The starting design was a 63-residue minibinder that laid its second strand alongside a strand of the target, a FAS1-like dehydratase domain-containing protein from Bacillales, and rested its first helix on the neighbouring surface. All structures and binding outcomes here were computed, with no experiment behind them.

Target: MSDVKDLLGLELEPYCMAVEKGKIKEIAIAIGDDNPIYYSLEAAKDAGYDGIPVPLTFLQVIEYHGGYGFQEKMEVLKLNPVKILHGEQEYEYLGDIYAGDELHVTSKIVRADTKIGSSGGMDFVTEETRFTNQKGELVAIAKITLIHRH

Starting binder: RVFIFLYTEGGRKIIRVVFDLEDINPDNSFETMDRAIDVAGKLIQKIGPRPEDWPYHEYEVDL

Binder K13, I15, V17 and F19 made backbone hydrogen bonds to target Y93, Y91, Q89 and G87, while binder R12 and R16 formed salt bridges with the target's row of glutamates, E88, E90 and E92. On the binder's helix, F30 sat among target F70, I84, H86 and L146.

The first variant changed K to Y at position 13 and S to V at position 29, and the modelled complex seemed far more loosely bound. On the strand, the tyrosine added packing against target Y93. In the helix, valine touched target H86 but could not replace serine's hydrogen bond to its backbone, and binder F30 lost contact with target I84 and H86. The helix may have been the trouble, though neither change was isolated.

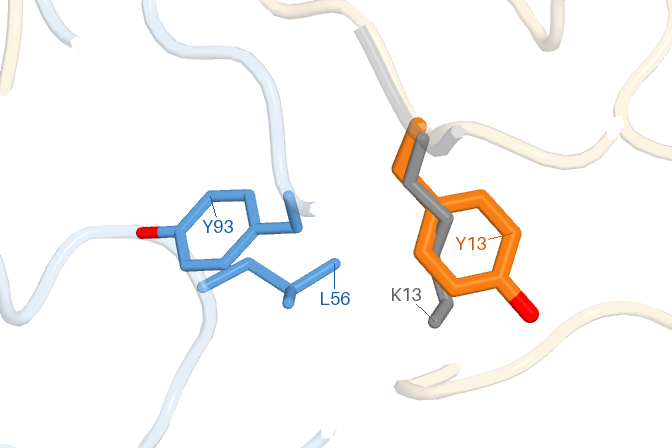
K to Y at binder position 13 beside target L56 and Y93, with the old side chain gray, the new one orange and target residues blue. The close-ups each come from a single predicted structure, whose polar contacts are dashed; only those that persist from model to model count as bonds in the text.

Changing R to P at position 16 and D to N at position 38 was predicted to impair binding severely. The arginine had paired with target E88 and E90, while the aspartate only grazed target I31. No reliable pose emerged, but proline lacks both the charge and a backbone NH, so it plausibly disrupted the strand.

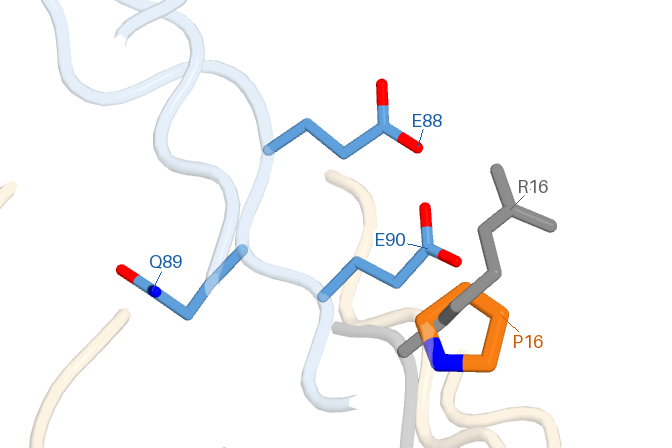
R to P at binder position 16, with target E88, Q89 and E90.

I to K at position 15 with P to T at position 49 was computed to be highly detrimental relative to the incumbent, still the starting design. Lysine and threonine found hydrogen bonds to target Y93 and Y49 respectively, but isoleucine's packing against target L56 disappeared, as did helix contacts with target T57, Q60 and Q89. A charge probably suited this greasy patch poorly.

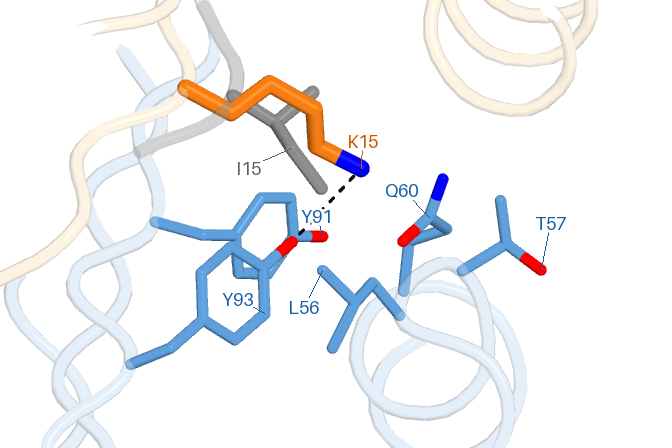
I to K at binder position 15, with target L56, Y91 and Y93.

Two loop changes, L to V at position 21 and I to W at position 24, were neutral for predicted binding. The shorter valine kept target I147 but no longer reached M122, while tryptophan spread from target L85 onto H86. Either the loss and gain cancelled or neither mattered much.

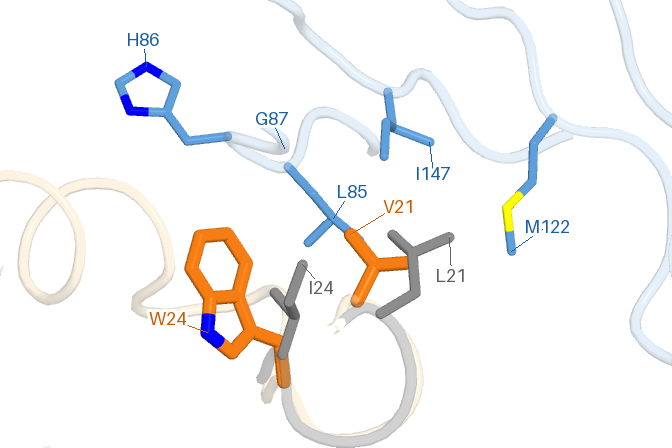
L to V at binder position 21 and I to W at position 24, with target L85, H86, M122 and I147.

The variant with V to I at position 17 and F to K at position 19 was expected to bind more strongly than the incumbent, and replaced it. Both positions kept their strand pairing. Lysine exchanged phenylalanine's packing against target H86 for a hydrogen bond to that residue's backbone. Isoleucine made no new contact, and binder I37 lost its packing against target Q89 and Y91, so the contacts explained the gain only in part.

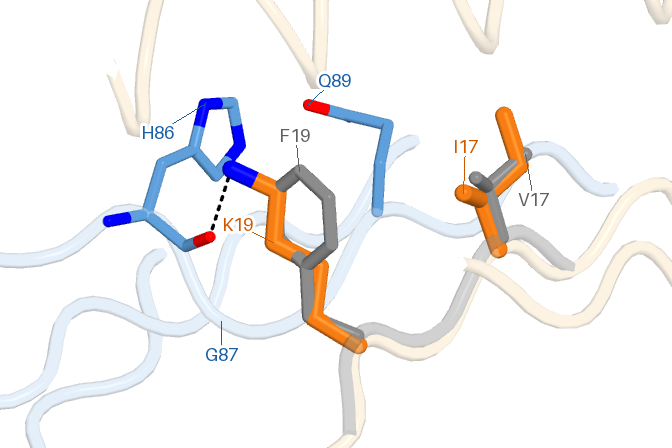
V to I at binder position 17 and F to K at position 19, with target H86, G87 and Q89.

With M to T at position 33 and W to D at position 54, the modelled complex seemed much looser. Methionine had stretched from the helix across target H86, E88 and Q89; threonine reached only H86, albeit with a hydrogen bond. Aspartate gave up the loop tryptophan's contact with target L56. Stripping away two large nonpolar side chains was the likely cost.

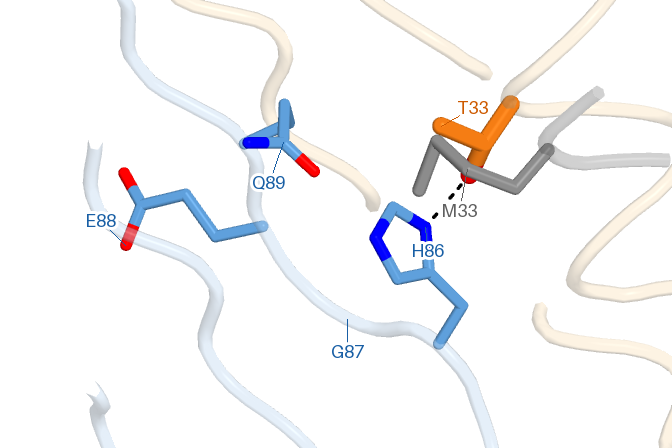
M to T at binder position 33, with target H86, E88 and Q89.

Changing I to L at position 15 and A to G at position 40 made no real difference to predicted binding. Leucine held on to target Y91 but left L56, and glycine lost alanine's faint touch on target T57. A similar aliphatic side chain apparently sufficed at position 15. Neither change was kept.

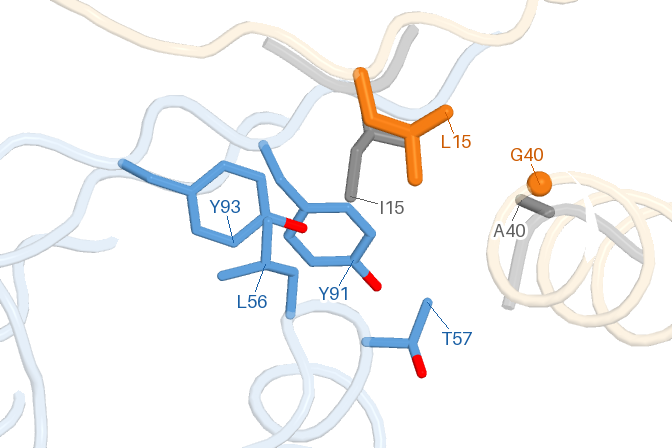
I to L at binder position 15 and A to G at position 40, with target L56, T57 and Y91.

I to S at position 24 with R to E at position 50 was predicted to be neutral relative to the incumbent. Serine still lay against target L85. Glutamate traded arginine's hydrogen bonds to target A47 and Y49 for one to N35, while staying against Y49. These binder loops seemed to accommodate both a smaller residue and a reversed charge.

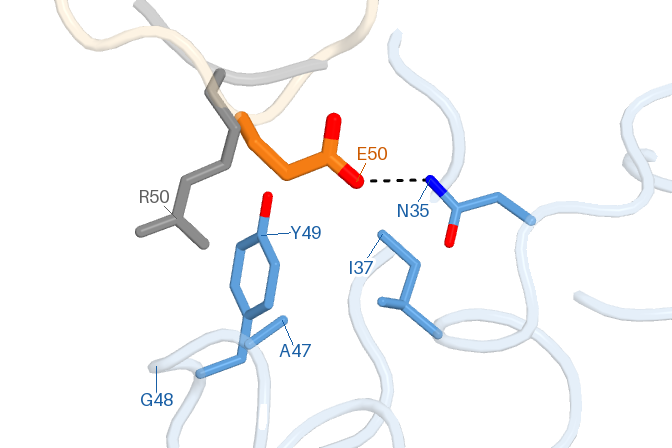
R to E at binder position 50, with target N35, A47 and Y49.

The changes I to F at position 15 and R to V at position 50 hurt predicted binding badly. The complex could not be placed with confidence, leaving no new contacts to read. The ring may have been too bulky for isoleucine's place by target L56 and Y91, and valine could offer none of the loop arginine's side-chain hydrogen bonds.

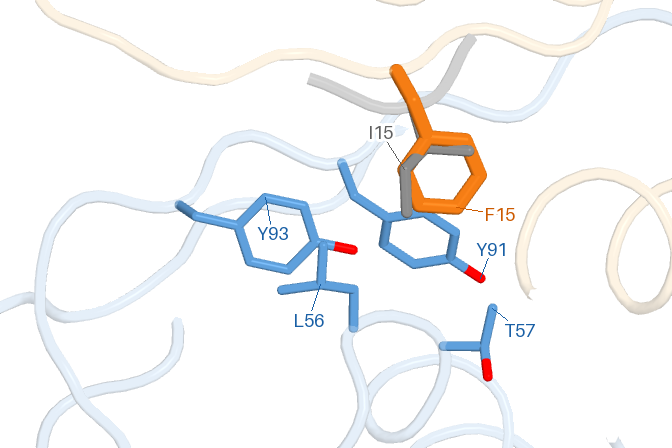
I to F at binder position 15, with target L56, Y91 and Y93.

The variant with I to M at position 15 and I to S at position 17 was expected to bind far more weakly than the incumbent. Strand pairing survived, but methionine lay against target Y91 and Y93, leaving L56. Binder F30 and M33 also lost target L146 and E88 respectively, suggesting that these strand side chains helped to seat the helix.

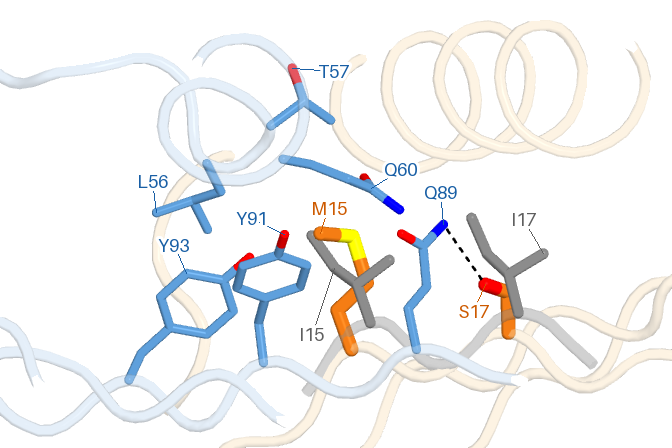
I to M at binder position 15 and I to S at position 17, with target L56, Q89, Y91 and Y93.

With P to E at position 26 and D to E at position 34, the modelled complex seemed just as tightly bound. The loop lost proline's contact with target L85, and the longer acid on the helix only brushed target Q60, where aspartate had made a hydrogen bond. Neither interaction looked essential.

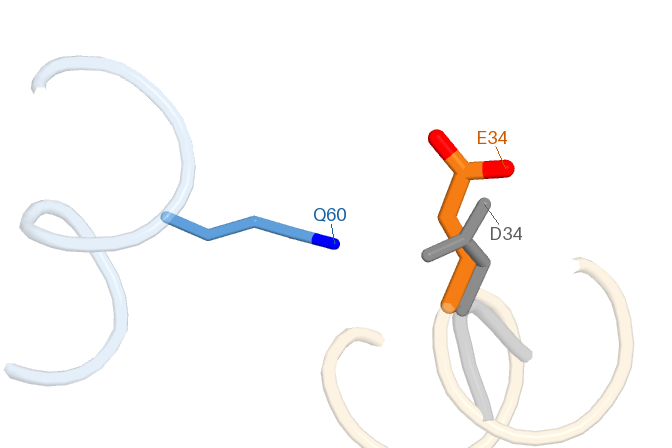
D to E at binder position 34, with target Q60.

Changing I to Q at position 17 and S to L at position 29 was predicted to weaken binding greatly. Without a trustworthy pose, the cause remained conjecture. Leucine had no hydroxyl with which to bond to the backbone of target H86, and glutamine put a polar group where a hydrophobic one had sat, opposite target Q89.

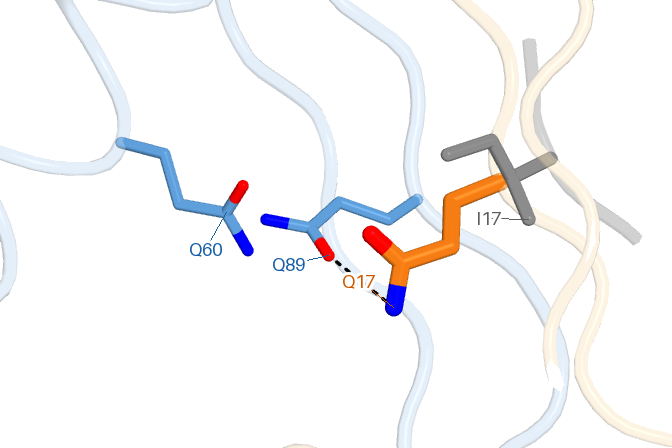
I to Q at binder position 17, with target Q60 and Q89.

K to R at position 13 with K to Q at position 19 was computed to be beneficial, and this variant became the incumbent. Arginine kept lysine's contacts with target L56 and Y93 and added a salt bridge to D96. Glutamine preserved the hydrogen bonds to the backbone of target H86 and G87, which evidently needed no charge. The salt bridge may have helped, but the two changes were not separated.

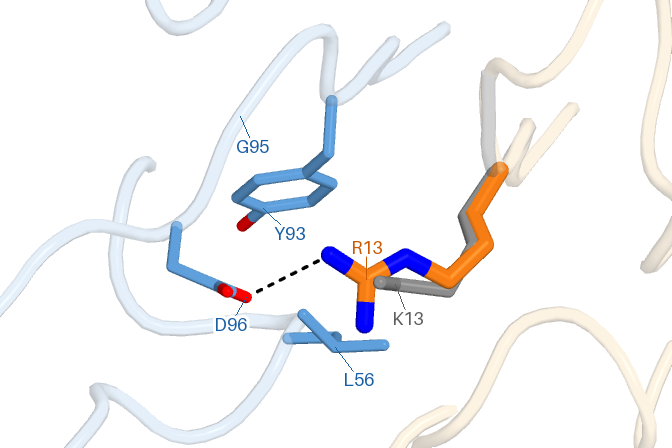
K to R at binder position 13, with target L56, Y93 and D96.

The changes I to M at position 17 and I to L at position 44 hurt predicted binding. Methionine added packing against target Q89 and Y91, and leucine kept the helix's contact with target L56, so the local contacts did not explain the decline. Perhaps flexible methionine supported the strand less well than a branched side chain.

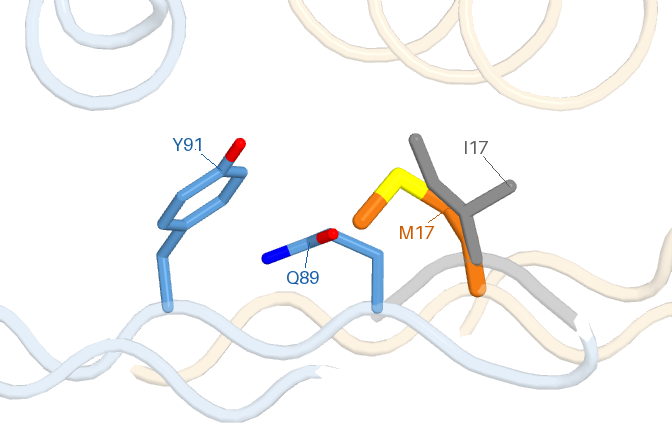
I to M at binder position 17, with target Q89 and Y91.

The variant with I to P at position 17 and I to M at position 24 was expected to bind more weakly than the incumbent. Proline retained a backbone hydrogen bond to target Q89 and packed against it, but with no NH to donate it probably made a poorer strand partner. In the loop, methionine reached target G87 as well as L85, while binder L21 lost target I147.

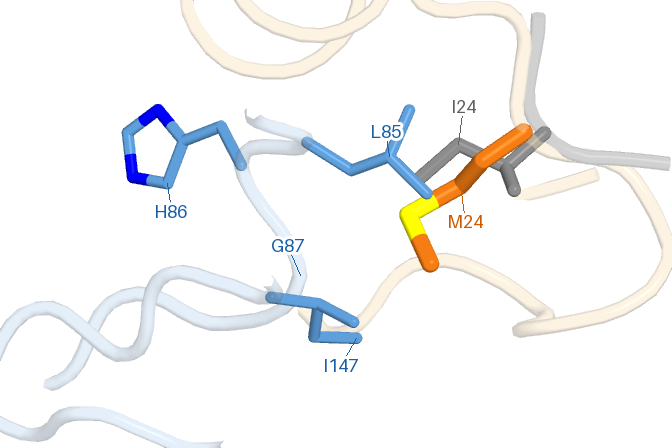
I to M at binder position 24, with target L85, G87 and I147.

With R to H at position 12 and I to L at position 17, the modelled complex seemed about as tight as the incumbent. Histidine replaced the salt bridge to target E92 with a hydrogen bond and stayed against E92 and L94. Leucine kept the pairing with target Q89 and added packing there, apparently an adequate stand-in for isoleucine.

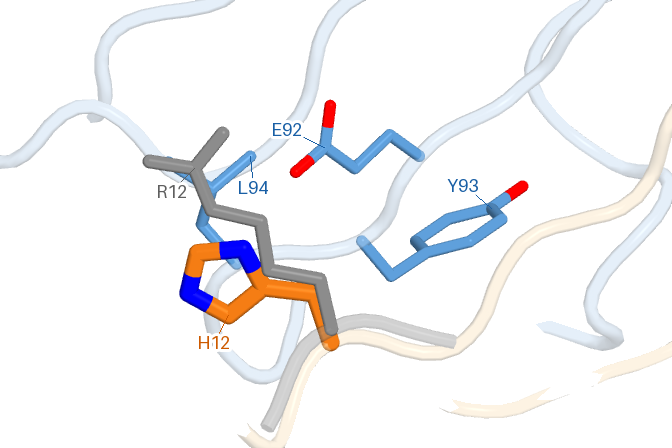
R to H at binder position 12, with target E92 and L94.

Changing I to Q at position 17 and S to G at position 29 was predicted to impair binding sharply. Glutamine gained hydrogen bonds to target Q60 and Q89, but glycine lost serine's bond to the backbone of target H86 and its contact with L85. Binder I15 also came away from target Y91. The new polar contacts seemingly could not repay those losses.

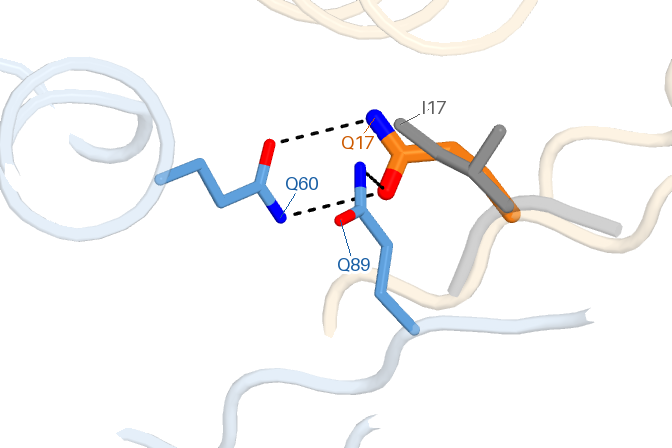
I to Q at binder position 17, with target Q60 and Q89.

R to Q at position 13 with D to L at position 38 was computed to be beneficial, and both changes were carried forward. Glutamine kept only the backbone pairing with target Y93, giving up L56 and the D96 salt bridge. On the helix, leucine settled against target I31, which aspartate had scarcely reached, and binder K42 gained a hydrogen bond to that residue's backbone. Giving a hydrophobic residue a nonpolar partner plausibly outweighed the losses, although neither change was tried alone.

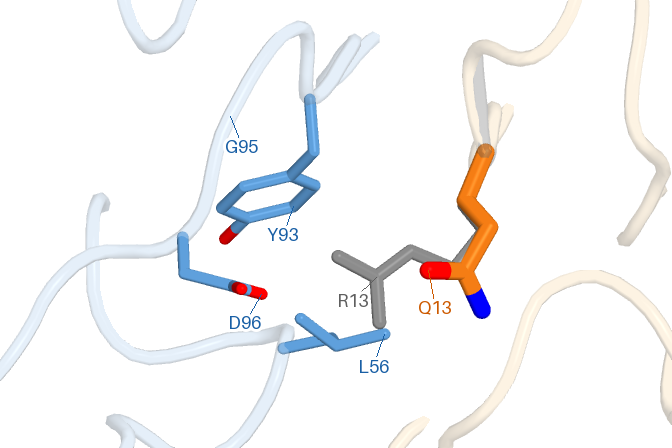
R to Q at binder position 13, with target L56, Y93 and D96.

The changes I to L at position 15 and L to I at position 21 were neutral for predicted binding, and the incumbent stayed. Leucine again kept target Y91 and lost L56, while the loop isoleucine added target M122 to F124 and I147. Exchanging these isomers preserved size and hydrophobicity, which was presumably enough.

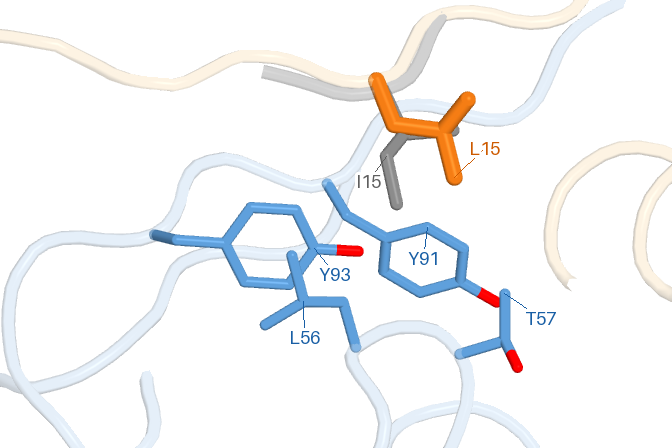
I to L at binder position 15, with target L56 and Y91.

The best design overall was therefore the one carrying Q13, I17, Q19 and L38. It had a confidently modelled interface and was predicted to bind far better than the start.

Final binder: RVFIFLYTEGGRQIIRIVQDLEDINPDNSFETMDRAILVAGKLIQKIGPRPEDWPYHEYEVDL

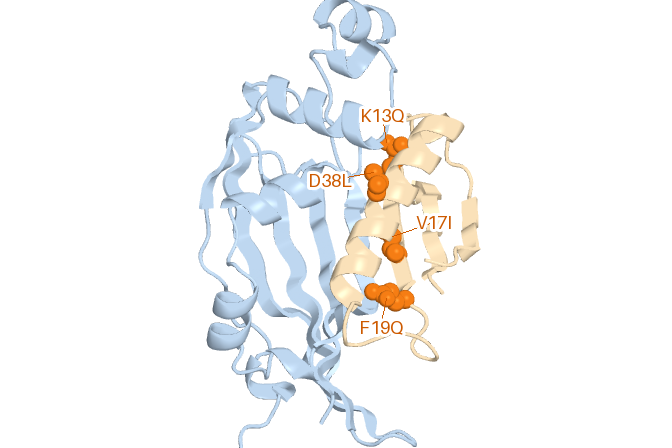
The whole final complex, with the target pale blue, the binder pale orange and the side chains that differ from the start as orange spheres.

Taken together, the predictions favored a binder strand paired through positions 13, 15, 17 and 19 with target Y93, Y91, Q89 and G87. Since changes always came in pairs, the side-chain preferences remained inferences. Binder positions 15 and 17 did best with isoleucine or leucine, and position 19 with a polar side chain able to reach the backbone of target H86. Binder R12 and R16 complemented the target's glutamates, though histidine also served at 12, and position 13 needed no charge.

On the binder's helix, the favored arrangement had S29 bonded to the backbone of target H86, large hydrophobic residues at 30 and 33, and leucine at 38 against target I31. Binder W54 covered target L56, while binder loop positions 21, 24 and 26 allowed some latitude. The predictions argued against proline in the pairing strand, lysine, phenylalanine or methionine at 15, polar residues or methionine at 17, replacing S29, and giving up M33 and W54 together. Extra hydrogen bonds did not rescue variants that disturbed this core.